# A nanobody against a cyanobacterial pterin dehydratase

A glutamate on a helix near the target's N-terminus was the landmark of this site, with framework, CDR2 and CDR3 side chains of the starting nanobody gathered around it. The target was a putative pterin-4-alpha-carbinolamine dehydratase from Cyanophyceae, and the binder was a VHH of 112 residues. Every structure and outcome below reflects a computer's prediction of the interface, and none was measured at the bench.

Target sequence: MATPAPLSKEELNVALSQISDWSIKDGKLHRQFQFASFVEAFGFMSSVALVAEAAGHHPEWFNVYNRVTIDLTTHDAGGITSKDIELASKVDKLAK

Starting nanobody: EVQLVESGGGLVQAGGSLRLSCVASGIIIRNNSMAWYRQPPGNERDWVATIFGDLTFYADSVKGRFTVSRDNAKNTLYLQMNSLEPEDTATYYCWDRDNEIWGQGTLVTVSS

The predicted pose of the binder on its target:
Amino acid sequence: MATPAPLSKEELNVALSQISDWSIKDGKLHRQFQFASFVEAFGFMSSVALVAEAAGHHPEWFNVYNRVTIDLTTHDAGGITSKDIELASKVDKLAK
Amino acid sequence: EVQLVESGGGLVQAGGSLRLSCVASGIIIRNNSMAWYRQPPGNERDWVATIFGDLTFYADSVKGRFTVSRDNAKNTLYLQMNSLEPEDTATYYCWDRDNEIWGQGTLVTVSS
């Protein structure tokens, strides 16, 4: 089985402190991003897409104009795993 | 054969340091979520630290004192334990979360 087990409650609490702009919503890591323009939002999404594909782990997301909403979970594991935390951290770096 | 083998445990005085190793064979741990757990005498296993890629997380009780790391060339996971306290006395286990495989454990005893 290549899918890691979900993080324990203690692990997740500690991990969230390191990615403090993310929250838990409906059992998933959740963050909304806002940019100055649609072009900047789309550029961000394009960068995220490349990082996600390289990691083999992909977000649930949508975009309206300059807003991008990202939810992360590992469906086959039934919860949040290290893959979700790692992608969230990379996404944060790309949003700068 | 797939196994994780811990080593480096022993008796140390409070305030001392130990470095634990976990050597993996039969699997490659480079891209796996790896963790250290510990089981104090007569108690359940408690989470100590997790490493995945460049991410590291620590239980509050060990944060600032313990450091988890990985040497991918040696397929080995490490736990550097500094400023050890008697409450750190436990059998320490290496765990590969992706493969759900535990090591056999290495005993650390911290005397006051």

Residues were numbered sequentially along each chain, without an antibody numbering scheme. The glutamate, target E11, formed a salt bridge with binder R97 and hydrogen bonds with binder W47 and T50. W47 also lay against target E10 and V14, while R97 reached P4 and A5 in the target's N-terminal loop.

Binder F57 touched A15 and Q18 on the E11 helix, along with I85 on a second helix, and the backbone of binder T56 hydrogen-bonded to Q18. On that second helix, binder F52 covered S82, K83 and E86, binder L55 met I85 and E86, and binder S33 hydrogen-bonded to S82.

Each mutant carried one substitution in the binder and was compared with the working design, the best sequence up to that point.

## CDR1 near target S82

Binding was evaluated for S33D, which was predicted to help. The serine had hydrogen-bonded to target S82, and the aspartate kept the same partner. A charged carboxylate generally accepts a hydrogen bond more strongly than a hydroxyl does, which may explain the gain, although no new contact appeared. S33D entered the working design.

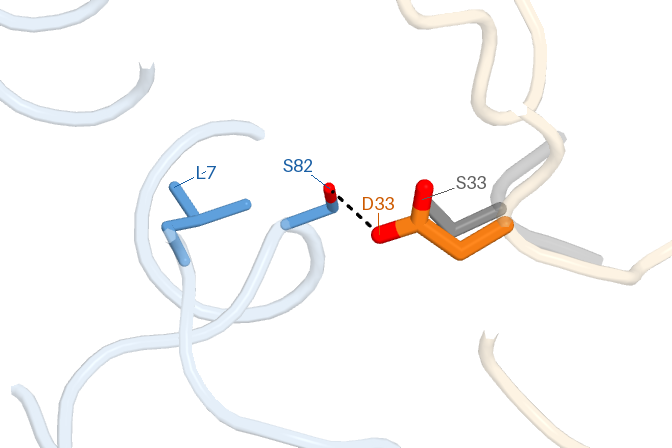
S33D beside target L7 and S82, with the old side chain in gray, the new one in orange and target residues in blue. In every panel, a dashed line is a polar contact in that particular model; only those that persist from model to model count as bonds in the text.

Given N32Y, the binder was expected to bind the target worse. Neither the asparagine nor the tyrosine at this CDR1 position had a persistent partner on the target, so the contacts offered no explanation. N32 stayed.

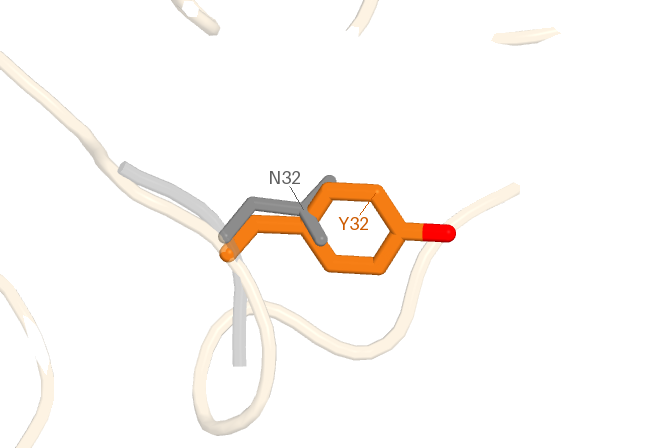
N32Y, with no target residue near enough to be drawn.

## CDR2 and CDR3 around the target's N-terminal region

The thing to know about T50S was that it weakened the predicted interaction. Serine preserved the hydrogen bond to target E11, but nearby CDR2 contacts shifted. Binder F52 traded target K83 for L7, and binder F57 traded target I85 for V14. Threonine's extra methyl group may have helped seat these neighbors, and T50 was retained.

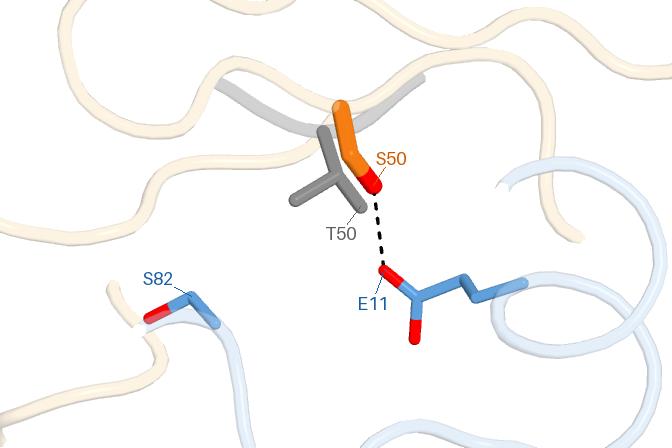
T50S with target E11 and S82.

Binding was next evaluated for F57L, and the prediction improved. The phenylalanine had spanned target A15, Q18 and I85, whereas the leucine settled along a single helix, against E11, V14 and A15. Binder F52 picked up target I85 and let go of K83. A compact, branched side chain seemed to suit the small hydrophobic patch at V14 and A15, while I85 remained covered. F57L joined S33D in the working design.

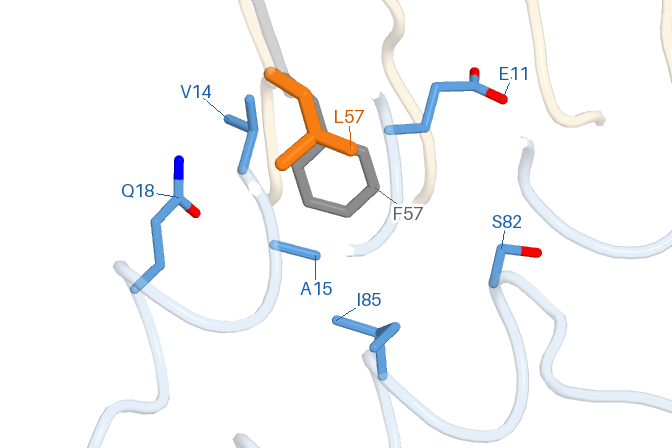
F57L among target E11, V14, A15, Q18, S82 and I85.

With E100K in CDR3, the binder was predicted to bind less well. The glutamate had only grazed target A5, and the lysine formed a hydrogen bond to the backbone of target T3. A bond to a potentially mobile chain end may be worth little, and the charge reversal placed another positive group near binder R97, but neither was established as the cause. E100 was kept.

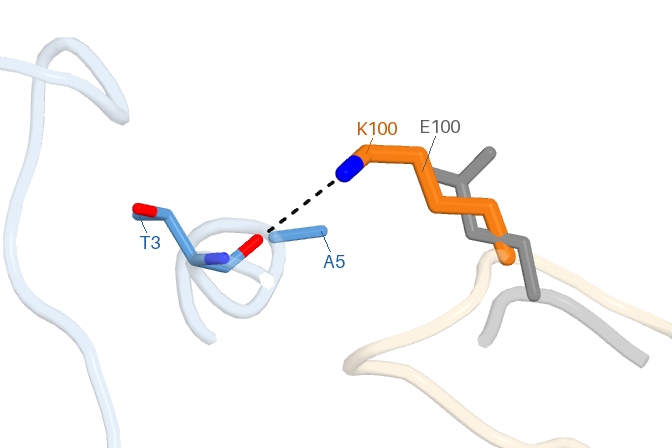
E100K near target T3 and A5.

The point to note about L57M was that it weakened the modelled interaction. Methionine held on to target V14 and A15 but touched L7 in place of E11. Binder F52 also moved off target I85 and back to K83, as it had been with phenylalanine at 57. Leucine therefore appeared to fit this spot, and to accommodate F52, better than either the ring or the flexible chain. It stayed in the working design.

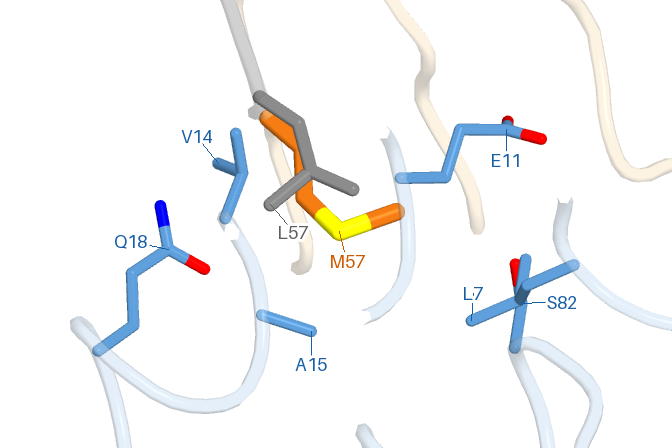
L57M surrounded by target L7, E11, V14, A15, Q18 and S82.

## The CDR2 tip and the CDR1 flank

Binding was evaluated for L55Y, which neither helped nor hurt in the prediction. The leucine had rested on target I85 and E86. Tyrosine lay against Q18, I85 and S89 and hydrogen-bonded to S89, while the backbone of binder G53 gained a hydrogen bond to target E86. The cost of taking a hydroxyl out of water may have offset these additions. The substitution was not carried forward.

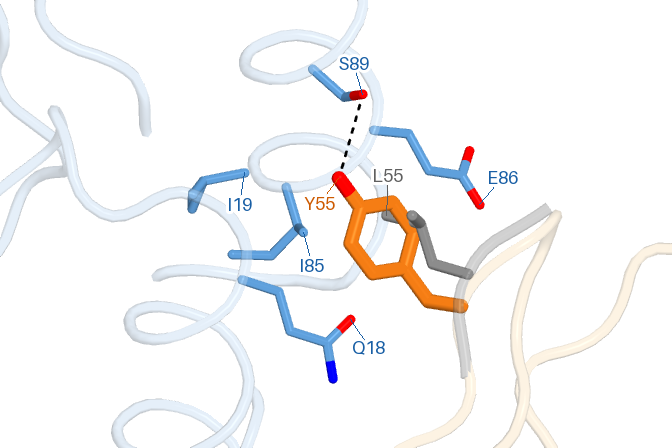
L55Y with target Q18, I19, I85, E86 and S89.

If given N31E, the binder was expected to bind about as before. Position 31 made no lasting contact with the target as either asparagine or glutamate, so the added charge presumably had little to act on. N31 remained.

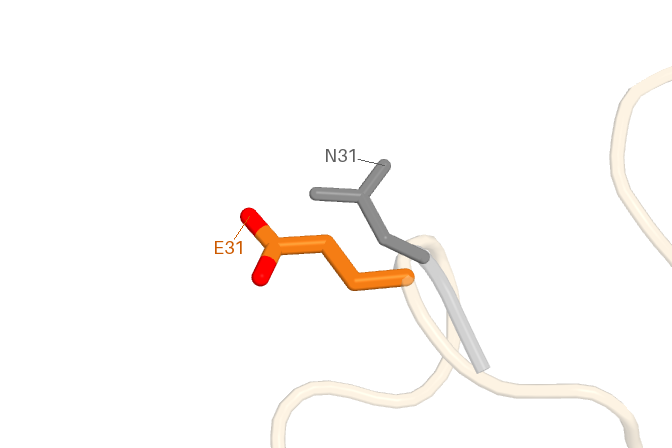
N31E, with no target residue within drawing range.

## Side chains facing target E11 and the S82 helix

The thing to know about T50N was that it weakened predicted binding. Asparagine still hydrogen-bonded to target E11, and binder D33 now nestled against target S82. However, binder L55 lost target E86, and binder L57 lost its contact with E11. Serine and asparagine had both kept the hydrogen bond and both fared worse, which suggested that threonine's branched shape mattered as well as its hydroxyl. T50 stayed.

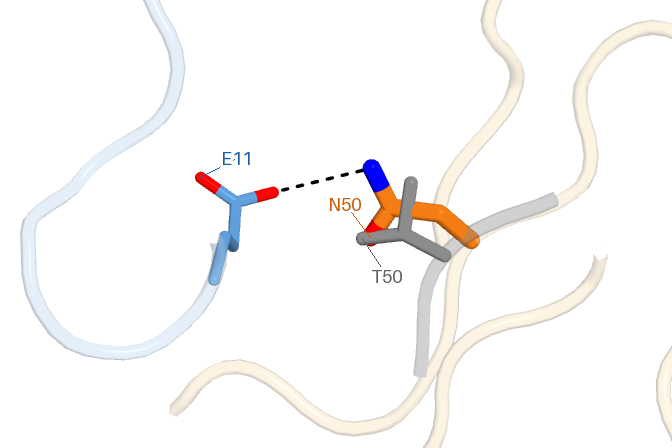
T50N beside target E11.

Binding was evaluated for F52N, which was computed to hurt. The phenyl ring had covered target S82, I85 and E86, but asparagine reached only S82. Binder L55 gained a contact with S82 as well. A short polar amide was probably a poor replacement for a ring that shielded the hydrophobic I85 from water, and F52 was retained.

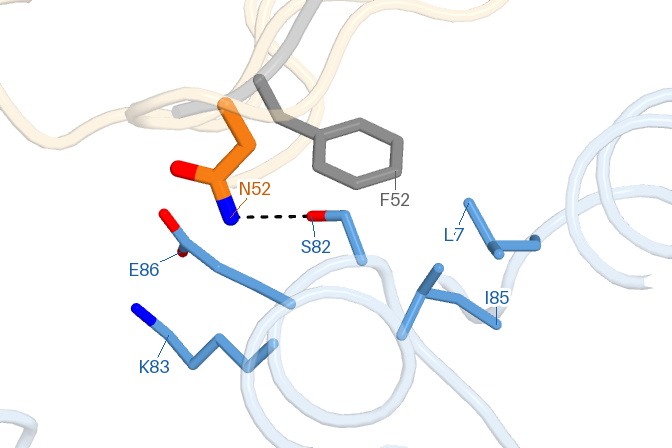
F52N with target L7, S82, K83, I85 and E86.

Given R97L, the binder was predicted to bind the target far worse. Arginine had lain against target A5 and formed the salt bridge with E11, whereas leucine merely brushed both. It had neither the reach nor the charge to pair with the glutamate. The likely cost was a carboxylate left partly enclosed by the binder without its positive partner. R97 stayed.

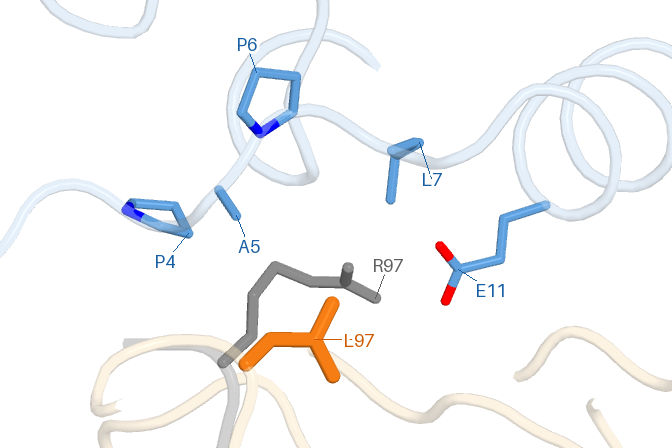
R97L near target P4, A5, P6, L7 and E11.

What stood out about L55F was that it strengthened the predicted interaction. Phenylalanine kept the leucine's contacts with target I85 and E86 and extended to Q18, I19 and S89, bridging the two helices. Tyrosine had brought no net gain here, so the benefit seemed to come from a fully nonpolar ring that could reach I19 and retain E86 with no hydroxyl to accommodate. L55F was added to the working design, alongside S33D and F57L.

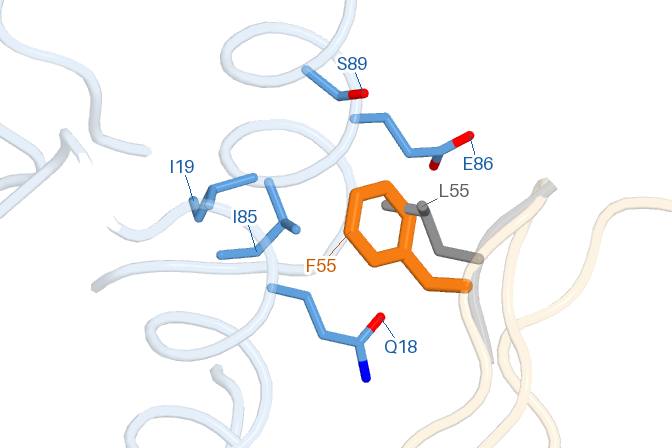
L55F among target Q18, I19, I85, E86 and S89.

Binding was evaluated for F52W, which hurt the prediction badly. Tryptophan kept the phenylalanine's contacts with target S82, I85 and E86, reached L7 and added a hydrogen bond to E86. Binder F55, however, lost target Q18 and I19. The larger ring appeared to crowd its neighbor out of the bridging position. With asparagine apparently too small and polar and tryptophan too bulky, F52 was kept.

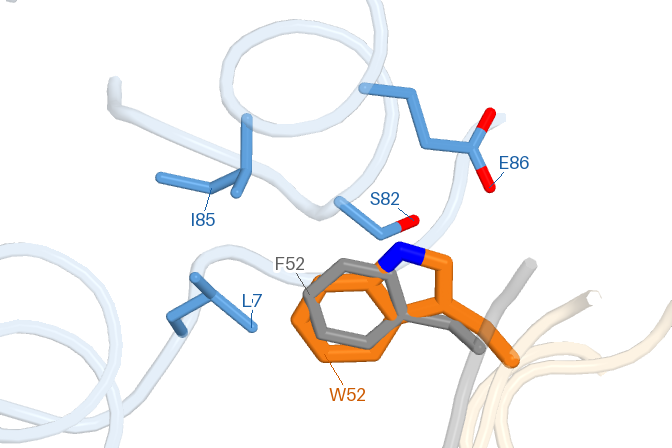
F52W with target L7, S82, I85 and E86.

## The CDR1 edge and the backbone contact with target Q18

When given N32Y on this updated background, the binder was expected to bind no differently. Again neither residue engaged the target consistently, although binder D98 gained a contact with target P4. The contacts did not explain why the earlier predicted penalty had gone. N32 remained.

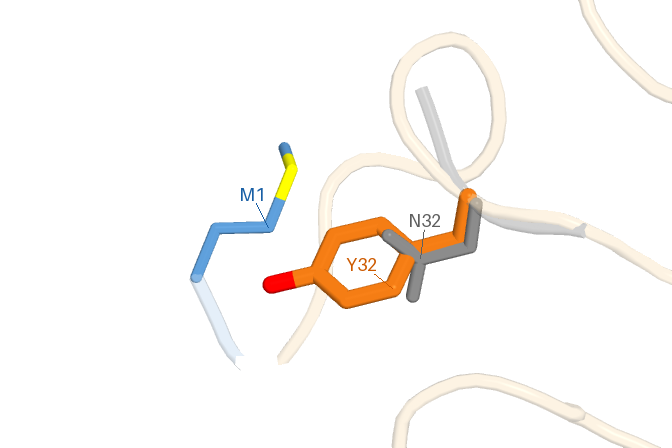
N32Y with target M1.

The thing to know about T56V was that it left the predicted interaction essentially alone. Position 56 hydrogen-bonded to target Q18 through its backbone, and that bond survived the exchange of a hydroxyl for a methyl group. The substitution was not adopted.

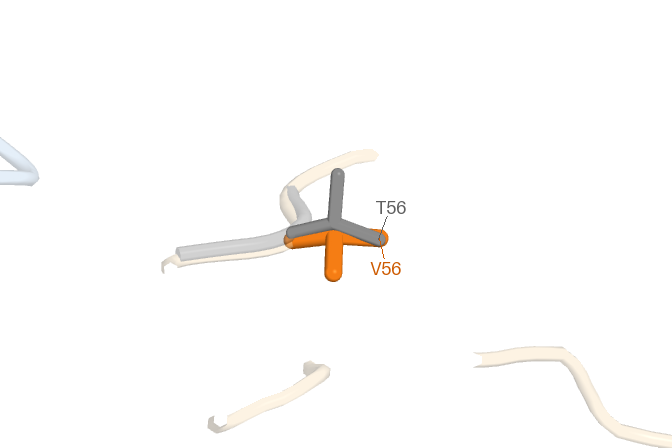
T56V, with no target residue close enough to appear.

Binding was evaluated for T56K, which made little difference to the prediction. Lysine kept the backbone bond to target Q18, and its long, charged side chain found no partner, presumably because it faced solvent. T56 stayed.

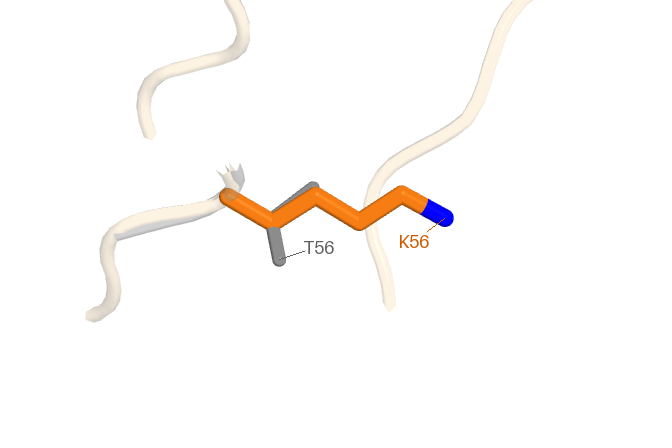
T56K, with no target residue near enough to be shown.

With T56I, the binder was predicted to bind much as it had. The backbone bond to target Q18 persisted, and binder R97 gained a hydrogen bond to the backbone of target P6 without an evident benefit. Polar, charged and hydrophobic side chains had all fared alike at 56, consistent with a contact made by the main chain alone. T56 was retained.

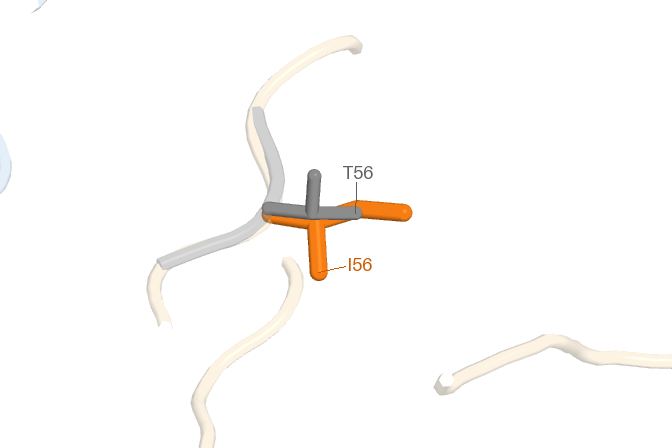
T56I, with no target residue in drawing range.

## What the target favored

The best design overall carried S33D+L55F+F57L. It was predicted to bind far better than the starting nanobody, and its interface was modelled with confidence.

Final nanobody: EVQLVESGGGLVQAGGSLRLSCVASGIIIRNNDMAWYRQPPGNERDWVATIFGDFTLYADSVKGRFTVSRDNAKNTLYLQMNSLEPEDTATYYCWDRDNEIWGQGTLVTVSS

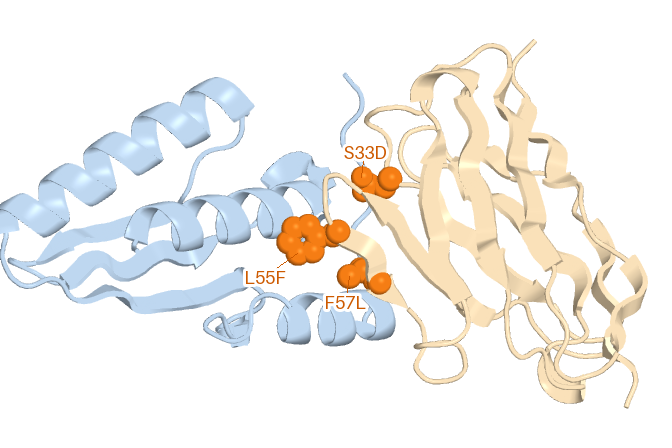
The whole final complex, with the target in pale blue, the binder in pale orange and the side chains that differ from the start as orange spheres.

Around target E11, the predictions favored a long, positive arginine at binder position 97 for the salt bridge and a threonine at 50 for the hydrogen bond. Framework W47 lay across target E10, E11 and V14, though it was never varied. Opposite target S82, aspartate at 33 was preferred to serine.

The rest of the site rewarded hydrophobic side chains of the appropriate size: leucine at 57 against target V14 and A15, phenylalanine at 52 over S82, I85 and E86, and phenylalanine at 55 reaching from Q18 and I19 to the second helix. Position 56 contributed through its backbone and tolerated every side chain tried, while the substitutions at 31 and 32 offered no gain.

The predictions argued most strongly against removing the charge partner of target E11 or overfilling position 52. They also disfavored a small polar residue at 52, serine or asparagine at 50, methionine or phenylalanine at 57, and lysine at 100. New hydrogen bonds from positions 52, 55 and 100 brought no predicted improvement, so the designs favored here kept E11 paired and fitted nonpolar side chains across both helices without crowding one another.